# Side-chain swaps in a minibinder against a DUF169 protein

The target is a DUF169 domain-containing protein from an unclassified Methanosphaera.

Target sequence, which may be one domain of the protein: MDNNELSQKLNQQVGIKKEPVAIKVYDDAACAEAELPKYDGQARHCQLTFESSTEGKSYYATVNEMNCPNGALALGFTDKQVDAFPQIPPVKQALGYAPLKDAKFVPDVIVIYATPVEALKIAKIYKTTFKKRFEANFNGTASLCADAVSYPYTSGQSNMSLGCTGSRKFSDIKDEEMVIGLTYADAVAMLEDK

Starting minibinder: GLKGLSVDDRMKILAKEYLGIDVDKFSPQKKKFVERYKDVLERFYDWKKKNGAKITKDEYLDKDSPQFKQLLEQIKRLKN

Co-folded model of the target and the binder:
């Protein structure tokens, strides 16, 4: 099942309003440049994700394009370790962002903007598929980057995020929306053959 | 056993033994994801080592380690 089909299944099964964002962690900027244009300017992870979802844009960002200190910490653009803070191990990485339906890469994580009703449907599909309750862990800070990307990427466990104050201030996430980070494996297992 | 084998060899052997799954028969997209997740575990080990951890790579990626169990779970979830 390709990424466009996966996006269509999410809409059909859940009724999501915003296009999910496919995110990939590239080993370096050169790997990312082969597949995606560089983001023009600087932005926060939450803005990059939101613009990809709502404006349909695809790009990569490195530490040079990332202007959120907590985002840099969570996404592995700094070598500092912090307890109780989900972090991608740092290398010279770049992060790729694309609308799921248009993504030409295999995502590491799929980020979904969801209302509680939509999140409930996702949790039900998760439980039916895996015979396990959806377990969510909330950092409280750097929430879209840490909870929706870094934690699923490093732990293999899909997660939910309530957003942080910064993500809600710097992107137009609605008050009634939260965010879900699904690993690619979970998304495929949940939606393949549905 | 598995001591001294690459992460890739351990993964393929244990996926077959514990799950009955031949990873080499996965679609190209699924293979790319598995390879990426394998790389994540190795990067975690390297990062812990740089920060003073005393655990060896063989211990960190032992067949019963939480990290290796997570890798096998991802493989299981990708099976049709």
């Amino acid at each position: 099942m390709d990424n466009n089909e996966l996006s269509q299944k999410l809409n059909q099964q859940v009724g999501i309003k915003k296009e999910p964002v496919a995110i990939k962690v590239y080993d370096d900027a050169a790997c990312a440049e082969a597949e995606l244009p560089k983001y023009d300017g600087q932005a926060r992870h939450c803005q990059l994700t939101f613009e990809s979802s709502t404006e349909g844009k695809s790009y990569y960002a490195t530490v040079n394009e990332m202007n959120c200190p907590n985002g840099a910490l969570a996404l592995g653009f700094t070598d500092k370790q912090v307890d109780a803070f989900p972090q991608i191990p740092p290398v010279k990485q770049a992060l790729g962002y694309a609308p799921l339906k248009d993504a030409k890469f295999v995502p590491d994580v799929i980020v979904i903007y969801a209302t509680p009703v939509e999140a409930l449907k996702i949790a039900k599909i998760y439980k039916t598929t895996f015979k396990k309750r959806f377990e969510a862990n909330f950092n409280g800070t750097a929430s879209l980057c840490a909870d929706a990307v870094s934690y699923p990427y490093t732990s293999g466990q899909s997660n939910m995020s309530l957003g942080c104050t910064g993500s809600r201030k710097f992107s137009d996430i609605k008050d009634e929306e939260m965010v879900i980070g699904l690993t690619y494996a979970d998304a495929v297992a949940m939606l393949e053959d549905k | 056993g598995l001591k001294g084998l690459s992460v890739d060899d351990r993964m393929k052997i244990l996926a077959k033994e514990y799950l009955g799954i031949d990873v080499d028969k996965f679609s190209p997209q699924k293979k790319k994801f598995v390879e990426r997740y394998k790389d994540v575990l190795e990067r975690f080990y390297d990062w812990k080592k740089k920060n003073g951890a005393k655990i060896t790579k063989d211990e960190y990626l032992d067949k019963d380690s939480p990290q290796f169990k997570q890798l096998l779970e991802q493989i299981k979830r990708l099976k049709n």

All structures and binding outcomes here are computational predictions, and none has been measured.

## Step 1: R36→G

What happens when R36, in the binder's second helix, becomes glycine? The design ranks about the same, so the start remains the reference, the best design so far. Glycine removes a charged side chain and tends to loosen helices, but neither version has a reliable placement on the target, so contacts cannot explain the tie.

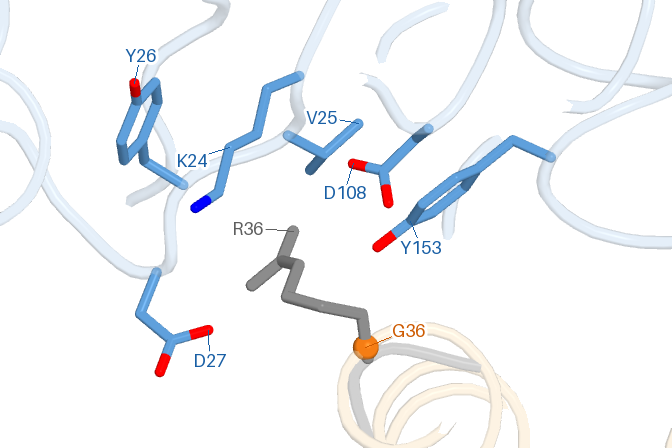
R36→G near target K24, D27, D108 and Y153, with the old side chain gray, the new one orange and target residues blue. Only one of the repeated predictions is pictured each time, with dashes for its possible hydrogen bonds; the text follows the consensus of the predictions, so the two can differ.

## Step 2: R77→F

How does the binder fare with phenylalanine for R77, in its fourth helix? It ranks worse, and the arginine stays. The swap trades a flexible, positive side chain for a nonpolar ring. With the binder's position uncertain before and after, we cannot tell which difference matters.

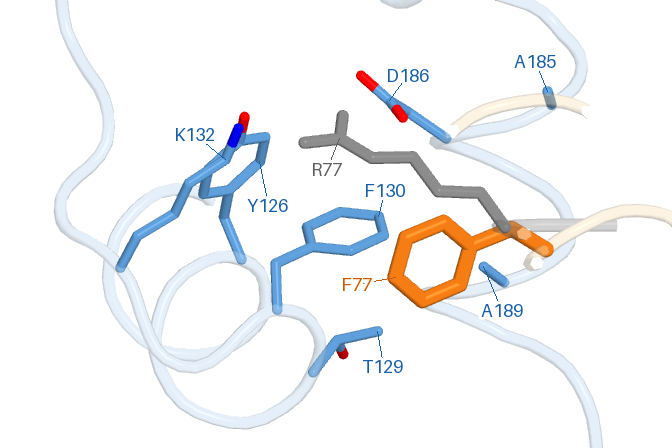
R77→F beside target Y126, F130, K132 and D186.

## Step 3: Q29→K

Does it matter if Q29, early in helix 2, becomes lysine? This swap is expected to hurt and is dropped. A neutral amide gives way to a positive charge, but the modelled complex is still too uncertain to supply a cause.

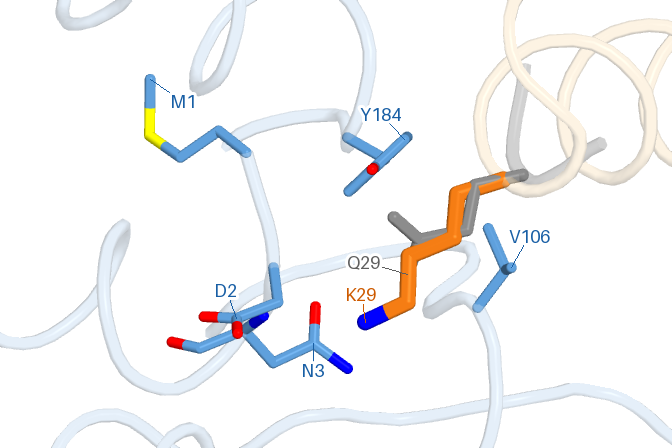
Q29→K with target M1, D2, V106 and Y184.

## Step 4: R77→E

What does reversing a charge with R77→E do? Predicted affinity is lower, leaving the start as the reference. There are again no dependable contacts to read, though the failure of both a ring and an acid suggests that arginine offers something useful here.

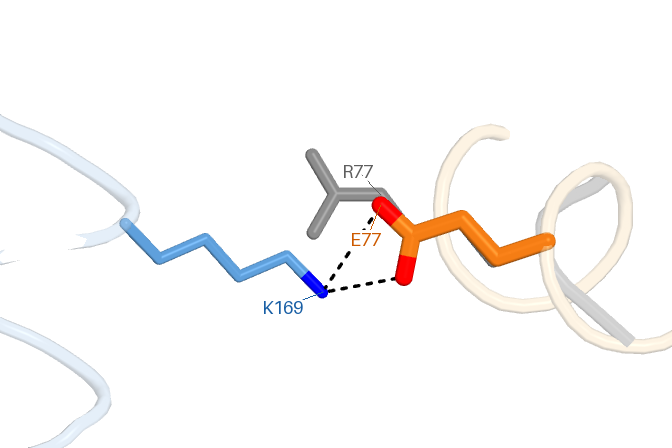
R77→E near target K169, with the old binder laid onto the new pose.

## Step 5: Y37→R

How does arginine compare with tyrosine at position 37 of helix 2? Y37→R ranks better and becomes the reference.

The binder now has a credible placement, in which its R37 hydrogen bonds to the backbone of Y153 in a target helix. Arginine is long and carries hydrogen-bond donors at its tip, which suits it to reaching a backbone carbonyl. That bond may help settle the complex, although what the tyrosine did is unknown.

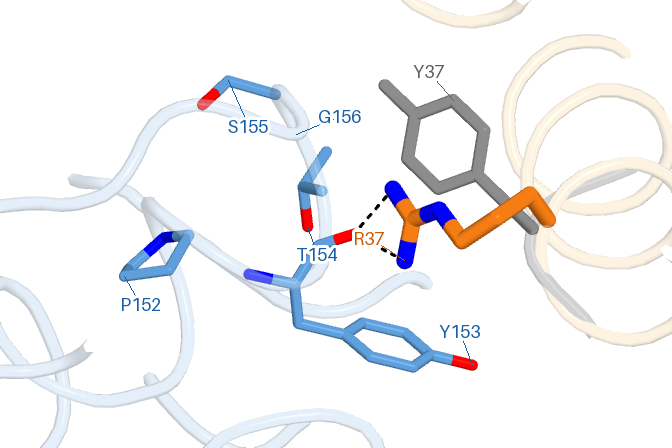
Y37→R against the target stretch from P152 to G156.

## Step 6: F44→Y

Does adding a hydroxyl farther along helix 2, through F44→Y, make a difference? The ranking is essentially unchanged, and the reference keeps F44. Both rings rest against P89 in a target loop. Aromatic faces pair well with proline, and the hydroxyl appears to add little.

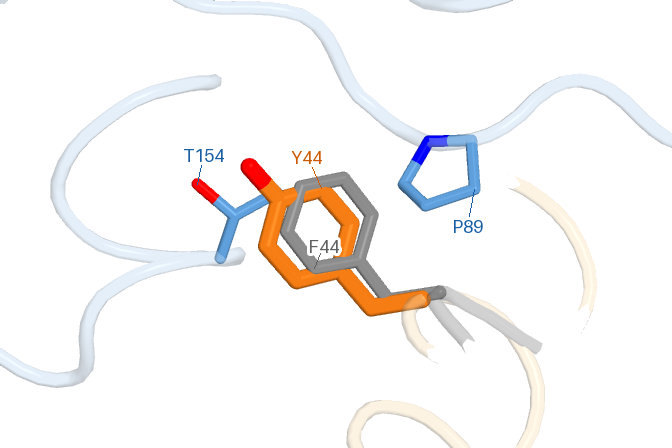
F44→Y next to target P89 and T154.

## Step 7: Q29→L

What if the binder's Q29 becomes leucine? The variant is inferior by the score and is set aside. Either side chain touches target V106, and in the variant the binder's F33 does too. Leucine beside valine looks like a sensible nonpolar match, so these contacts leave the decline unexplained.

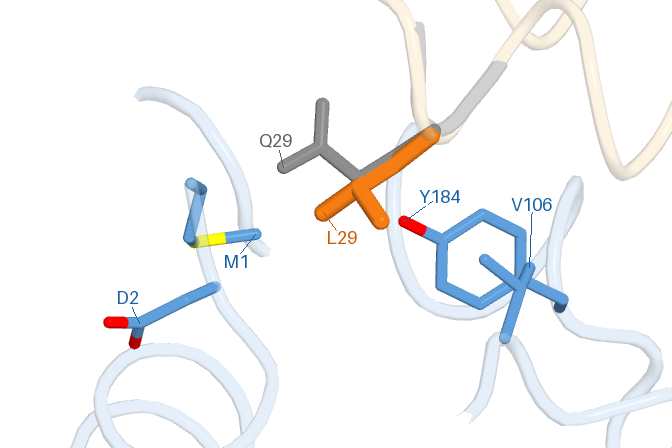
Q29→L among target M1, D2, V106 and Y184.

## Step 8: R43→F

Where does phenylalanine in place of R43, in helix 2, leave the design? It is predicted to bind far more weakly, so R43 is retained.

In the reference, this arginine forms a salt bridge with target D27 and lies against target V91. Phenylalanine could offer nonpolar contact but cannot pair with an acid, and the variant no longer has a reliable placement. Losing the charge, or having to fit a rigid ring, may be responsible.

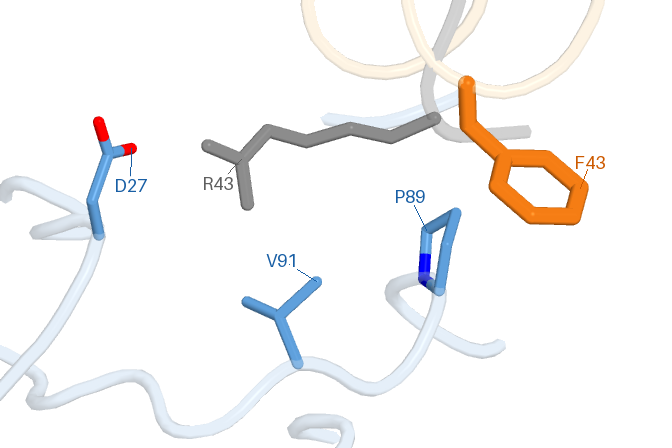
R43→F near target D27, P89 and V91, with the variant laid onto the earlier design's pose.

## Step 9: F33→Y

What is the effect of F33→Y, also in helix 2? Predicted affinity is much higher, and this design takes over as the reference.

The phenylalanine sits against target Y184 and A185. Tyrosine keeps those contacts and also reaches D108, on a target strand. A ring with a polar tip plausibly suits this border between nonpolar and charged surface, though the added contact is modelled as packing, with no hydrogen bond to explain so large a gain.

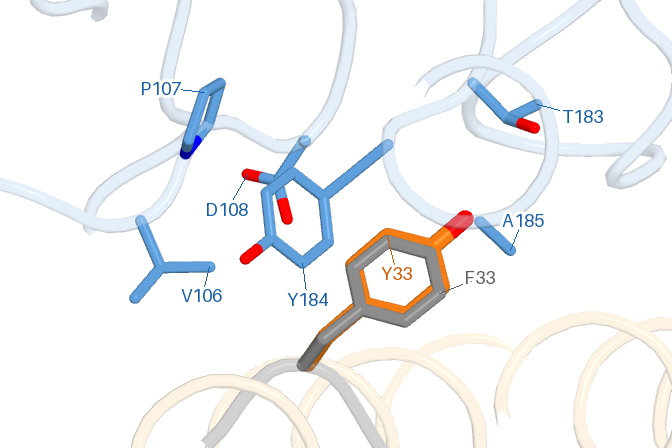
F33→Y surrounded by target V106, D108, Y184 and A185.

## Step 10: N80→H

Is the design sensitive to histidine replacing N80, in the binder's terminal loop? It ranks about level with the reference, and the swap is not carried forward.

The asparagine only grazes target E192 and D193. Histidine contacts target T129 and A189 and hydrogen bonds to the latter's backbone, while binder Q70 picks up contact with target S155. Chain ends are often mobile, which may be why these additions count for little.

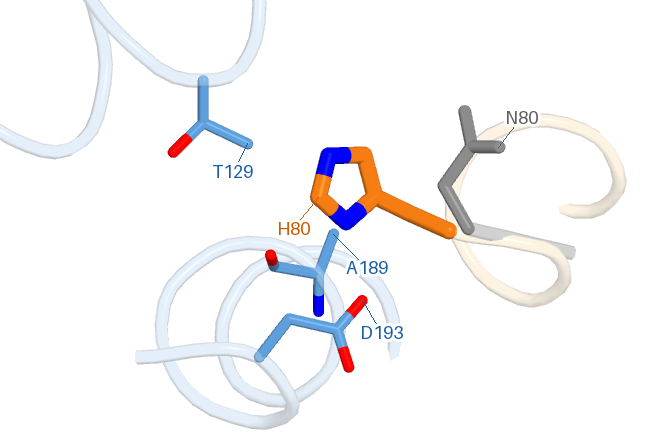
N80→H beside target T129, A189 and D193.

## Step 11: Y33→L

How does leucine do in place of the binder's Y33? It ranks far worse, and tyrosine stays.

Leucine still meets target Y184 and A185 but misses D108. Elsewhere, binder Q29 and K32 lose touch with target V106, and binder Q70 loses its hydrogen bond to the backbone of target G156. Since tyrosine outranks both phenylalanine and leucine, its reach and polar tip may help seat the wider interface.

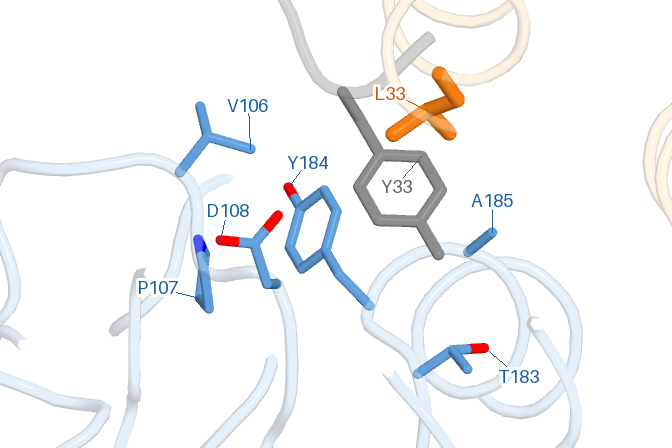
Y33→L with target V106, D108, Y184 and A185.

## Step 12: Q29→I and R37→Q

What follows when helix 2 takes Q29→I and R37→Q together? The pair is expected to hurt greatly, and neither swap is kept.

In the reference, binder Q29 touches target V106, while binder R37 lies against target Y153 and bonds to its backbone. The variant cannot be placed with confidence. Glutamine may be too short to stand in for arginine, and branched isoleucine may fit poorly, but their effects cannot be separated.

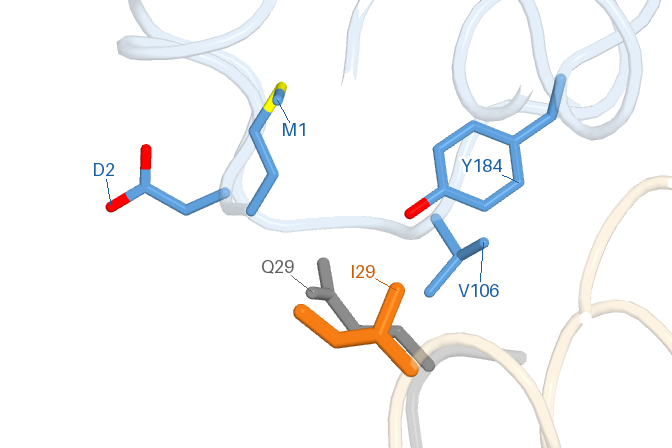
Q29→I near target M1, D2, V106 and Y184.

## Step 13: R36→E

How does the design respond when R36 in helix 2 becomes glutamate? It is predicted to bind more weakly, so the reference stands.

The arginine sits against target K24 despite their shared positive charge, but it also forms a salt bridge with target D108 and a hydrogen bond to the backbone of target V106. Glutamate pairs with that lysine instead, gives up the backbone bond and brings a negative charge close to the aspartate.

Elsewhere, binder K32 ends up near the like-charged target K24, and binder Q74 loses contact with target G156. A new hydrogen bond from binder R43 to target Y153 apparently does not make up for these costs.

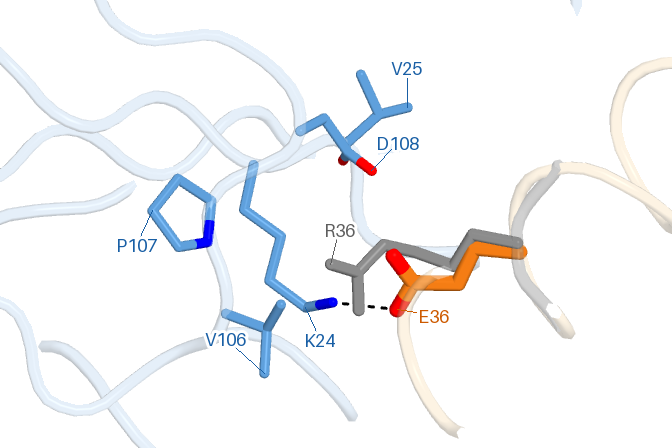
R36→E alongside target K24, V106, P107 and D108.

## Step 14: K32→E

And what about glutamate one helical turn earlier, with K32→E? This design is predicted to bind more tightly and becomes the reference.

The lysine leans on target V106. Glutamate preserves that contact and adds a salt bridge with target K24. The likely difference from the previous step is that the target's lysine gains an acidic partner while binder R36 remains available to target D108.

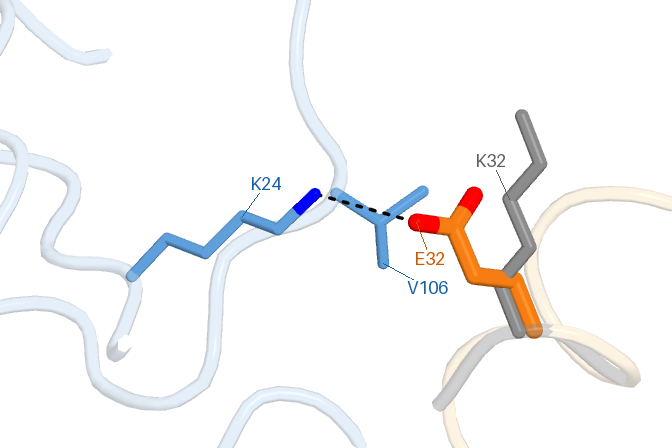
K32→E with target K24 and V106.

## Step 15: F44→Q and Q70→S

What comes of combining F44→Q in helix 2 with Q70→S in helix 4? The result is superior by the score, and both swaps enter the reference.

At binder position 44, phenylalanine touches target P89 and T154, whereas glutamine keeps only T154. At position 70, glutamine contacts target G156 and Q157 and bonds to the G156 backbone, whereas the shorter serine bonds to the backbone of target S155. Smaller polar groups may fit this stretch more comfortably, but the contacts give no clear reason, and neither swap can be credited alone.

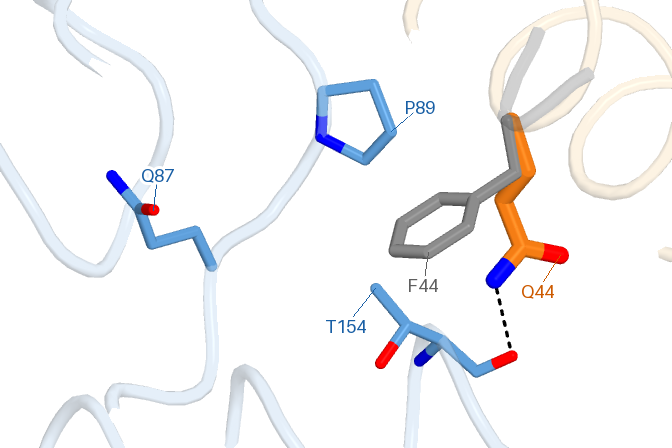
F44→Q beside target Q87, P89 and T154.

## Step 16: R77→L

How does leucine compare with R77 in helix 4? Predicted affinity is lower, and the arginine is kept.

R77 hydrogen bonds to target Y126, rests on F130 and forms a salt bridge with D186, though it lies near the target's positive K132. Leucine contacts target F130 and A189 but can make neither polar interaction, and binder Q74 also parts from target G156. The arginine's polar partners seem to outweigh the nearby repulsion, consistent with the earlier results for phenylalanine and glutamate.

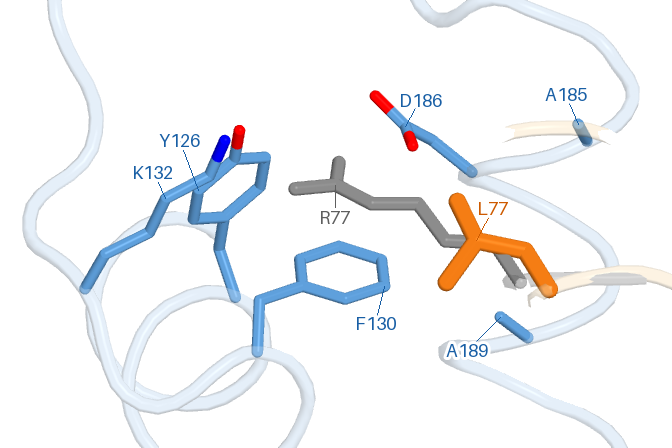
R77→L among target Y126, F130, K132, D186 and A189.

## What this target wants from a binder

The best design is the one from step 15, which carries K32→E, F33→Y, Y37→R, F44→Q and Q70→S. It ranks far better than the start and has a confidently predicted interface.

Its sequence: GLKGLSVDDRMKILAKEYLGIDVDKFSPQKKEYVERRKDVLERQYDWKKKNGAKITKDEYLDKDSPQFKSLLEQIKRLKN

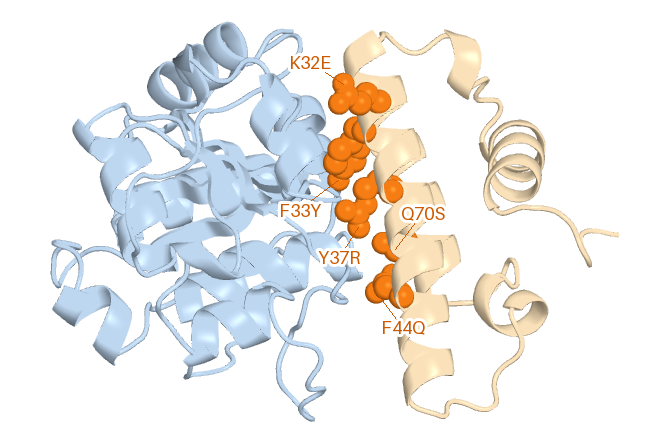
The whole final complex, with the target pale blue, the binder pale orange and the side chains that differ from the start as orange spheres.

The predictions favor an interface carried mainly by binder helix 2. They prefer tyrosine at 33 to span target D108, Y184 and A185, and arginine at 37 to reach the backbone of target Y153. Glutamate at 32 and arginine at 36 complement the target's neighboring K24 and D108. Arginine is also preferred at 43, although in the best design it touches target V91 without the earlier salt bridge. Binder W47 lies along a target loop, and binder K30 and K50 pair with target E192 and D79, but these positions are untested.

On helix 4, the predictions favor arginine at 77, serving target Y126, F130 and D186. Serine at 70 and glutamine at 44, beside target S155 and T154, are supported only as a pair.

They argue against nonpolar replacements for binder R43 or R77, an acid at 36 or 77, leucine at 33, and lysine or leucine in place of Q29. Overall, they favor side chains that can lie against this target's nonpolar patches while offering a suitable charge or polar tip to the groups beside them.